Interviewer: The target is a peroxiredoxin from Aquitalea: MFIRPPAKLLALAALLLLTALPARSASLEVGQPVPPFVLHALDGQTISSAQLQGQVVVLNLWATWCSYCREEMPALQNYYLRHQQQGLQVFAVSMDEASEDQNVRAIMQQFAYTGAVGRDSKLAGFGRIWRLPMTFVIDRQGILRRDGSVGSPTVDEKVLEAEVTPWLQAK

The starting nanobody is: QVQLQESGGGLVEAGGSLRLSCLGSGLFSTINFVGWFRQAPGKEREFVASINLGSGYTNYADSVKGRFTISRDNAKNTVYLQMSSLKPEDTAVYYCAGDRRYGSDVWGQGTQVTVSS

Here is the predicted structure of the unmutated complex.
Amino acid sequence: MFIRPPAKLLALAALLLLTALPARSASLEVGQPVPPFVLHALDGQTISSAQLQGQVVVLNLWATWCSYCREEMPALQNYYLRHQQQGLQVFAVSMDEASEDQNVRAIMQQFAYTGAVGRDSKLAGFGRIWRLPMTFVIDRQGILRRDGSVGSPTVDEKVLEAEVTPWLQAK
Amino acid sequence: QVQLQESGGGLVEAGGSLRLSCLGSGLFSTINFVGWFRQAPGKEREFVASINLGSGYTNYADSVKGRFTISRDNAKNTVYLQMSSLKPEDTAVYYCAGDRRYGSDVWGQGTQVTVSS
């Protein structure tokens, strides 16, 4: 005597499996892929996270009025100059209002890494920016390795060597 | 050390107002930003509003813009959250947090806000 499950039970099982799938979370988690993002560079270029696959990405969120941000930017410069040929990309994403754009450009002229405009960029998956600075590290596979929204907000060259360099050396 | 203590929570009818206070003690001068967060039962903690203590720059979650106002009184080491046009969806434990230049963030113990319909 062979009892076939009714089609409604299979449909209910499929619905339960669909509801058991984790909702796509907008929250960041170290060890998980970052949500897709788009940067709008100061030179007008649009750079998607898909274009950055294969590279280690450092996102540094800053503002002209943020003194702690300004104090750490030279360390990012020294680190970038040391490692830029190893597949490292560094983006300094300004959270300033448009009225500060001239000041943002003047400050970024002092550094070799790329400036971007936060208000024109698509960073919603990184949550609401409640404090500055924030530095995120994303490996060559797009996996988050440093969550700049938690812990100490500042970085120096020692932190960058400890938290970024291992991912440059991977593979 | 820095300590933060929330106060001003309570029960309020929908459409009402409430003011939360975040009192800092100890090395409060080392705090760069103060933020308000909230957590409803069974939900993740979410950002509400923040203020930079030096510049006065403010930031708000979209869900509270126009209804909530964050402010500071640096002389009293206090940050306020003025909540207006309250909705049942605003019911949560509200936490203040302070970001430190060095070390982990500091969190208060939370204050309950309940908005009845």

Where do they meet?

Designer: Mostly on target loops around W65, R128 to L132 and V150 to T154, plus the helical Y68 and E71. Target W130 is central, touching nanobody F33, F37, F47, S50 and D99. Numbering is sequential, without an antibody scheme. All structures and binding effects are computed estimates, unchecked by experiment.

Interviewer: Substitutions go into the template, the best nanobody so far. What about F33D with R101F?

Designer: F33 in CDR1 lies against target W65, W130, R131 and L132. R101 in CDR3 touches target Y68, forms a salt bridge with E71 and hydrogen-bonds through its backbone to S152 and T154. The design is predicted to bind far worse and has no reliable pose. Burying a charge or losing the salt bridge could be responsible.

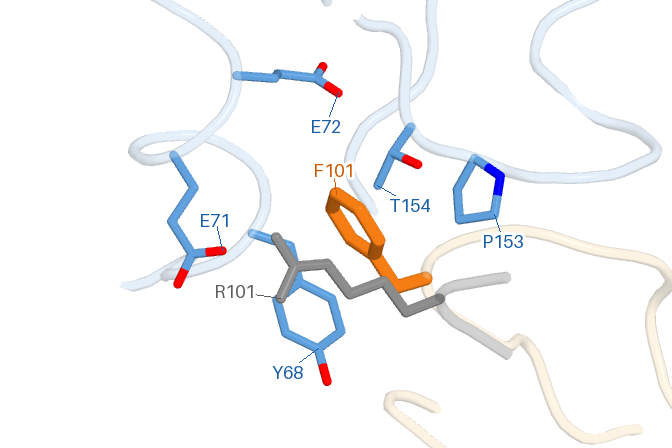
R101F overlaid on the template's pose, with the old side chain gray, the new orange, and target residues including Y68 and E71 blue. In every panel, a dashed line is a polar contact in that particular model; a bond that most other predictions lack is treated as absent in the text.

Interviewer: And N32M with S55L?

Designer: N32 in CDR1 touches target Y68 and hydrogen-bonds to L132's backbone, while S55 in CDR2 grazes W65. This pair is inferior by the score. L55 packs against target W65, but M32 loses the hydrogen bond, which may outweigh the added packing.

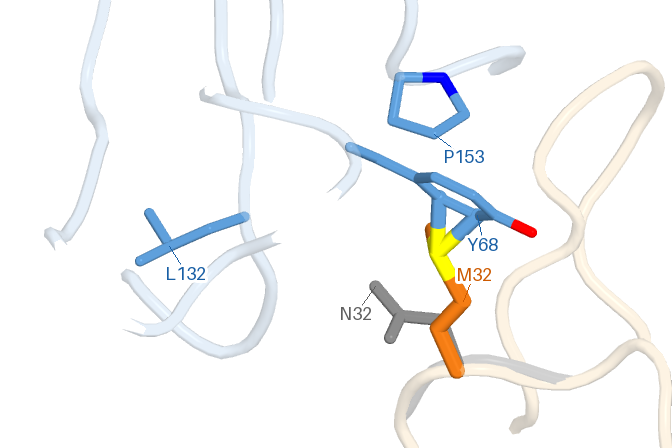
N32M beside target Y68 and L132.

Interviewer: What do F33M and N59S do?

Designer: They replace the ring beside target W130 and a CDR2 hydrogen bond to target I129's backbone. A weaker binder is expected. That bond goes, M33 loses target W130 and L132, and nanobody S50 also loses W130, suggesting a looser center.

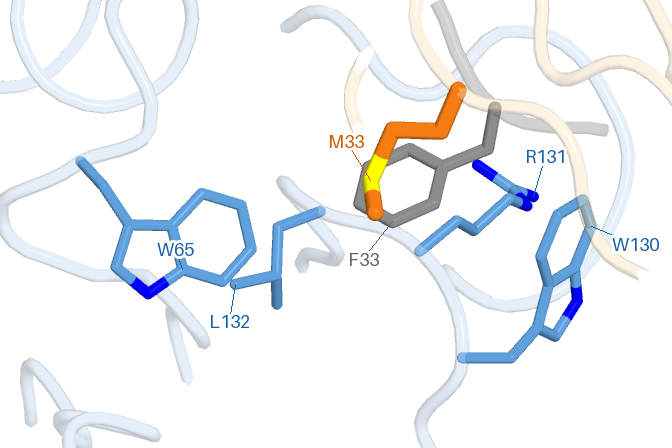
F33M among target W65, W130, R131 and L132.

Interviewer: How about N32L with S50D?

Designer: N32 bonds to target L132, and S50 in CDR2 both touches target W130 and hydrogen-bonds to its backbone. Binding is predicted to be much worse, with no dependable pose. Leucine's side chain cannot hydrogen-bond, and aspartate probably resists burial beside tryptophan.

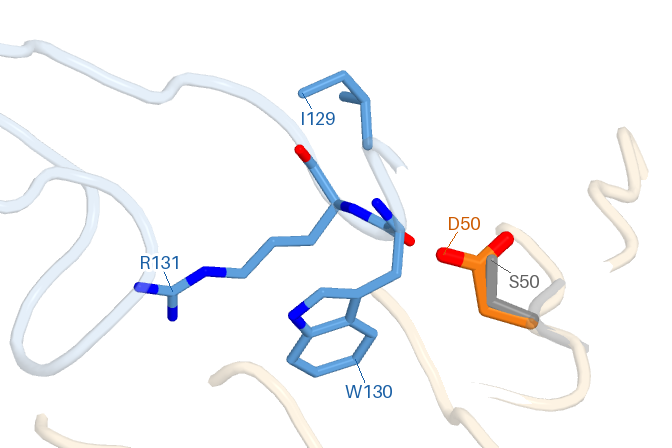
S50D overlaid on the template's pose near target W130.

Interviewer: G35Y with S55N?

Designer: G35 in CDR1 just reaches target W130, as S55 does W65. The design is far inferior by the score, and its placement is uncertain. Tyrosine may not fit where glycine sits.

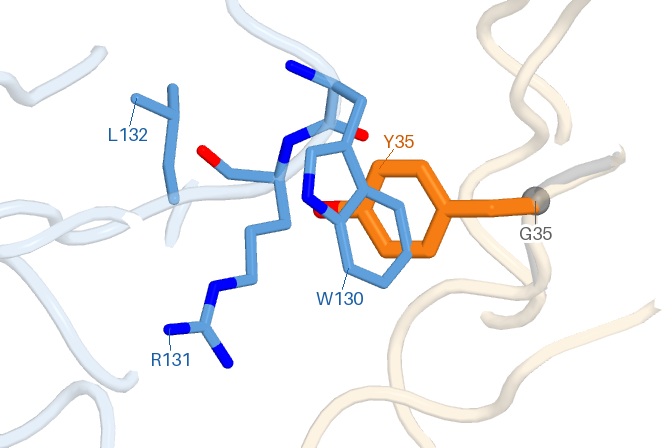
G35Y overlaid on the template's pose near target W130 and R131.

Interviewer: What about D99S alone?

Designer: D99 in CDR3 rests against target W130 and R131. This design is predicted to bind better and becomes the template. Serine keeps both contacts, while nanobody R101 and G103 gain backbone hydrogen bonds to target T154 and S152, and D105 reaches W130. N32's hydrogen bond is lost. A smaller, neutral residue may let CDR3 settle closer.

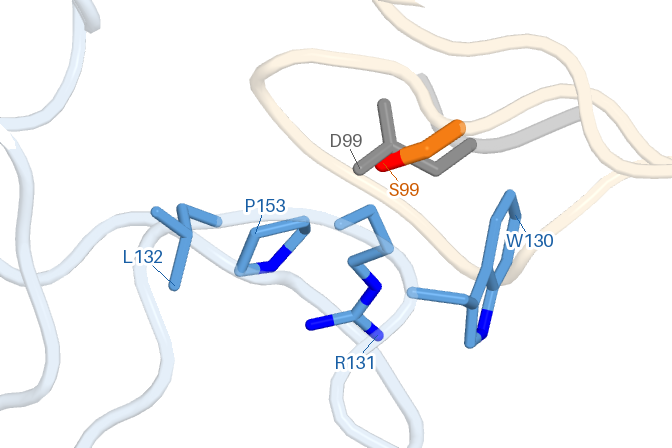
D99S beside target W130 and R131.

Interviewer: And S55N with S99Y?

Designer: S55 skims target W65, and S99 touches W130 and R131. This is expected to be a much weaker binder, with no trustworthy pose. Crowding at 99 is plausible, though S55N may contribute.

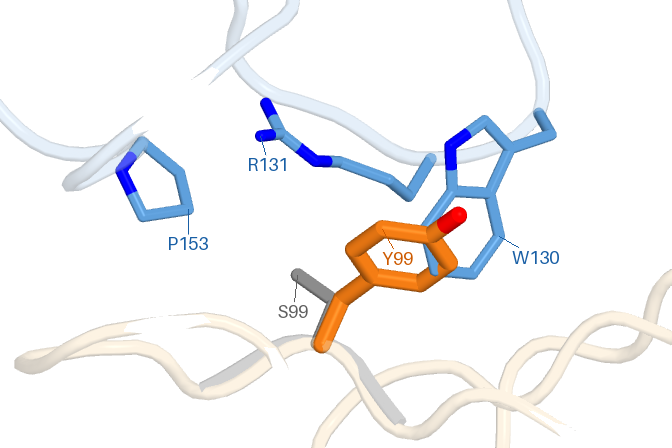
S99Y overlaid on the template's pose near target W130 and R131.

Interviewer: What happens with G103A and D105E?

Designer: In CDR3, G103's backbone bonds to target S152, while D105 touches W130 and pairs with R131. The result is far superior by the score, and both substitutions carry forward. E105 keeps those contacts, reaches target V150 and hydrogen-bonds to G151's backbone. Nanobody S99 gains a bond to target R131, although A103 and R101 each lose a backbone bond. Glutamate's longer reach may help, but the two effects cannot be separated.

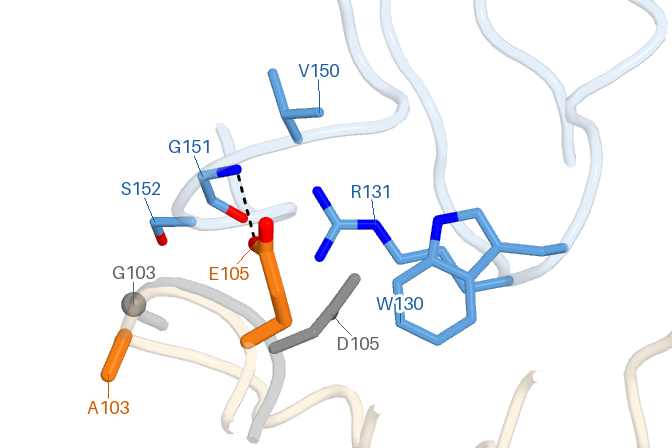
D105E and G103A with target W130, R131, V150, G151 and S152.

Interviewer: N59F with S104D?

Designer: N59 bonds to target I129's backbone, and S104 in CDR3 now touches G151. A stronger binder is expected, so this becomes the template. F59 packs against target I129, W130 and L132, D104 adds a hydrogen bond to S152's backbone, and nanobody Y57 gains one to target E97. Covering that hydrophobic patch and adding polar bonds could both help.

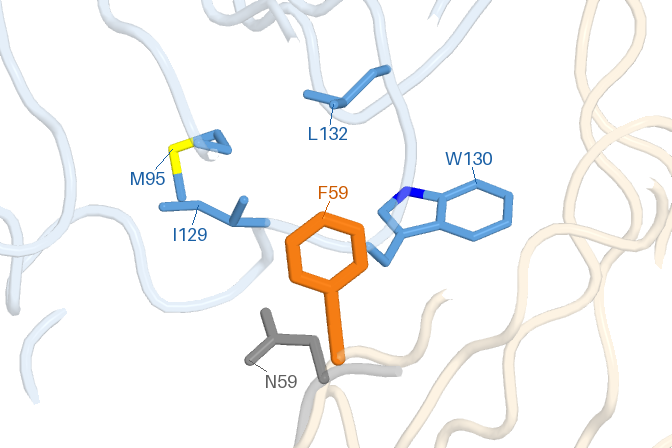
N59F beside target I129, W130 and L132.

Interviewer: How do R101Y and A103S fare?

Designer: R101 holds target Y68 and E71, while A103 brushes G151 to P153. The design is predicted to bind far worse, and its contacts are uncertain. As with phenylalanine, losing the positive charge at 101 is a likely cost.

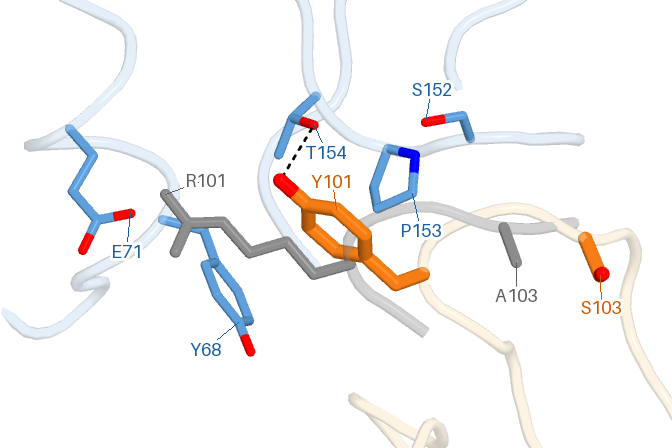
R101Y and A103S with target Y68, E71 and S152.

Interviewer: And N32Q with D104T?

Designer: N32 touches target Y68, and D104 touches G151 and bonds to S152. By the score, this is inferior. Both positions keep their packing, but T104 lacks the hydrogen bond, which may explain the decline.

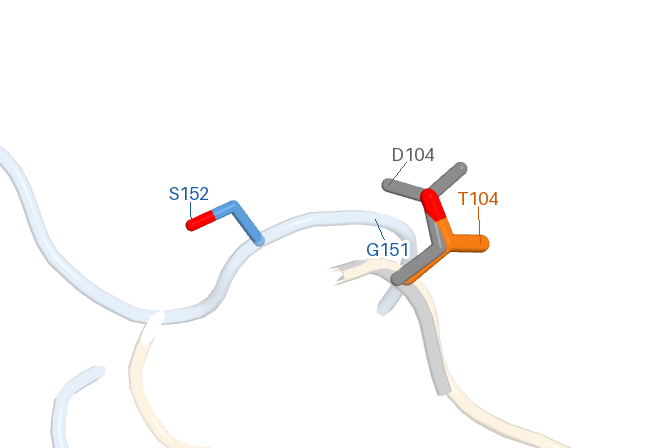
D104T beside target G151 and S152.

Interviewer: What about F59D with Y102H?

Designer: F59 covers target I129, W130 and L132, and Y102 in CDR3 rests on T154. The expected result is a much weaker binder. D59 only grazes target R128 and I129, and nanobody Y57 loses its bond to E97. H102 hydrogen-bonds to target T154 and E105 regains an R131 salt bridge absent from the template, but these apparently cannot replace the hydrophobic packing.

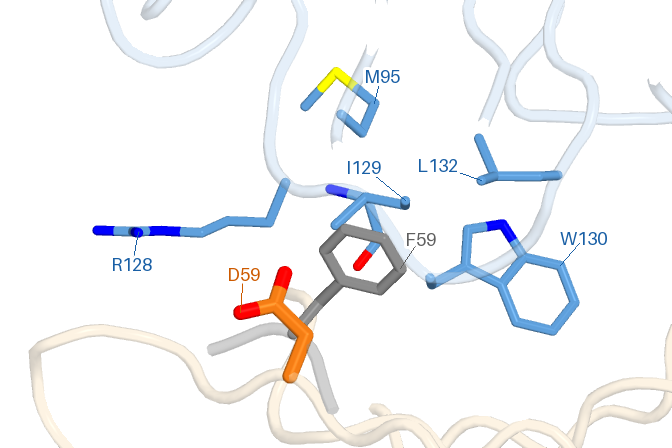
F59D near target R128, I129, W130 and L132.

Interviewer: A103L by itself?

Designer: A103 makes only glancing contact with target G151, S152 and P153. With leucine, the design is predicted to bind far worse. No reliable pose shows why, though the loop may lack room for it.

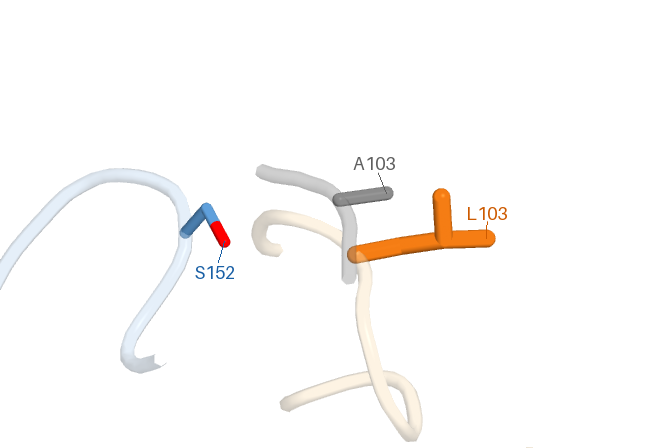
A103L overlaid on the template's pose near target S152.

Interviewer: How about G35A with F59L?

Designer: G35 sits at the edge of target W130, and F59 spans I129, W130 and L132. The design is inferior by the score. A35 now packs against target W130, but nanobody A97 loses it, and L59 keeps only W130. Leucine seems to cover less than the ring, and alanine may shift the fit.

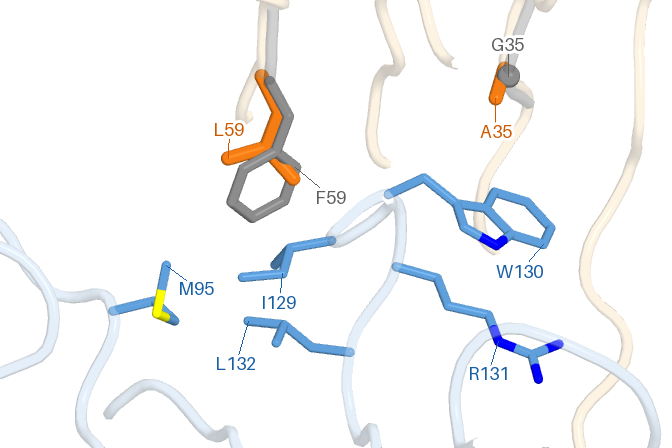
F59L and G35A around target I129, W130 and L132.

Interviewer: G35R with Y102L?

Designer: G35 borders target W130, and Y102 touches T154. This is expected to be a far weaker binder, with no clear placement. Arginine, like tyrosine, may be too bulky at 35, but Y102L could share the blame.

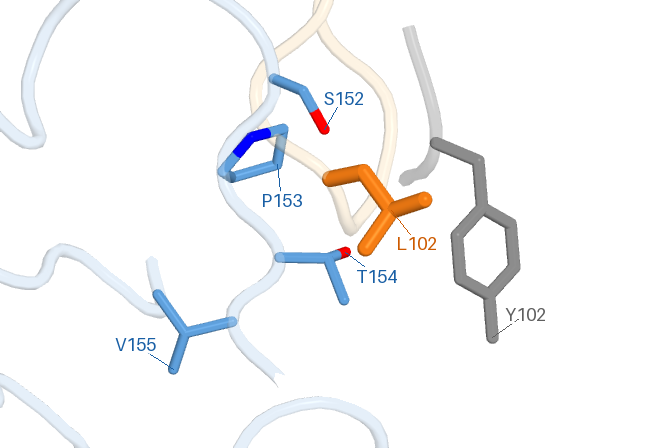
Y102L overlaid on the template's pose near target P153 and T154.

Interviewer: And R101E with E105W?

Designer: R101 pairs with target E71, while E105 touches W130 and bonds to G151's backbone. The design is far inferior by the score, and its pose is unresolved. E101 probably repels target E71, and tryptophan may crowd position 105.

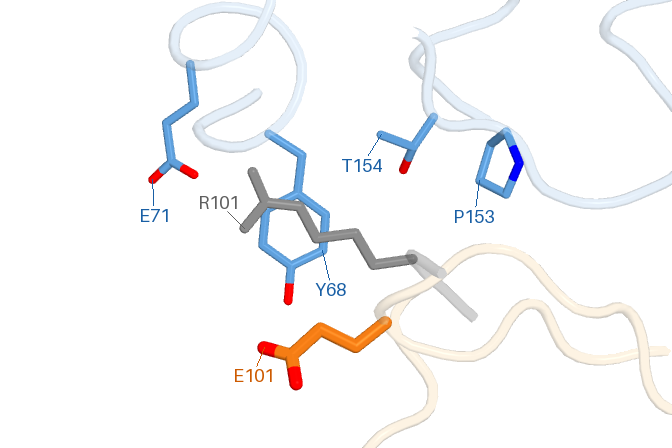
R101E overlaid on the template's pose near target Y68 and E71.

Interviewer: What does F33L do?

Designer: F33 contacts target W65, W130, R131 and L132. The leucine design is predicted to bind much worse and has no dependable pose. This lone substitution suggests that hydrophobicity is insufficient without the ring's size and shape.

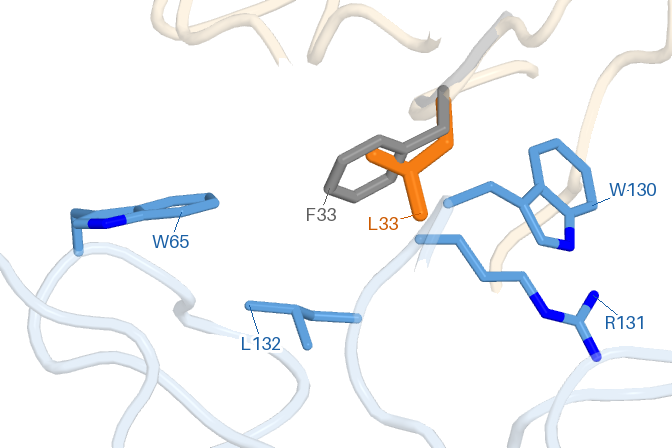
F33L overlaid on the template's pose among target W65, W130, R131 and L132.

Interviewer: Which design is best overall?

Designer: The one carrying N59F, D99S, G103A, S104D and D105E, which is predicted to bind far better than the start: QVQLQESGGGLVEAGGSLRLSCLGSGLFSTINFVGWFRQAPGKEREFVASINLGSGYTFYADSVKGRFTISRDNAKNTVYLQMSSLKPEDTAVYYCAGSRRYADEVWGQGTQVTVSS

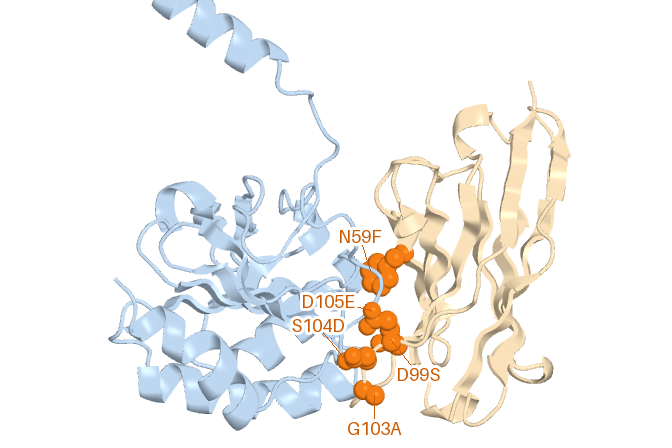
The final complex, with the target pale blue, the nanobody pale orange and the substituted side chains as orange spheres.

Interviewer: So what does this target want from a binder?

Designer: The predictions favor aromatic rings around target W130, supplied by nanobody F33, F37, F47 and F59, with small residues at 35, 50 and 99. In CDR3 they favor arginine at 101 facing target E71, a compact residue at 103, and aspartate at 104 and glutamate at 105 hydrogen-bonding to the target backbone at S152 and G151.

They disfavor losing the rings at 33 or 59, acids at 33, 50 or 59, bulk at 35, 99 or 103, and removing the positive charge at 101. The evidence is most direct for F33L, D99S and A103L, since the other substitutions come in pairs.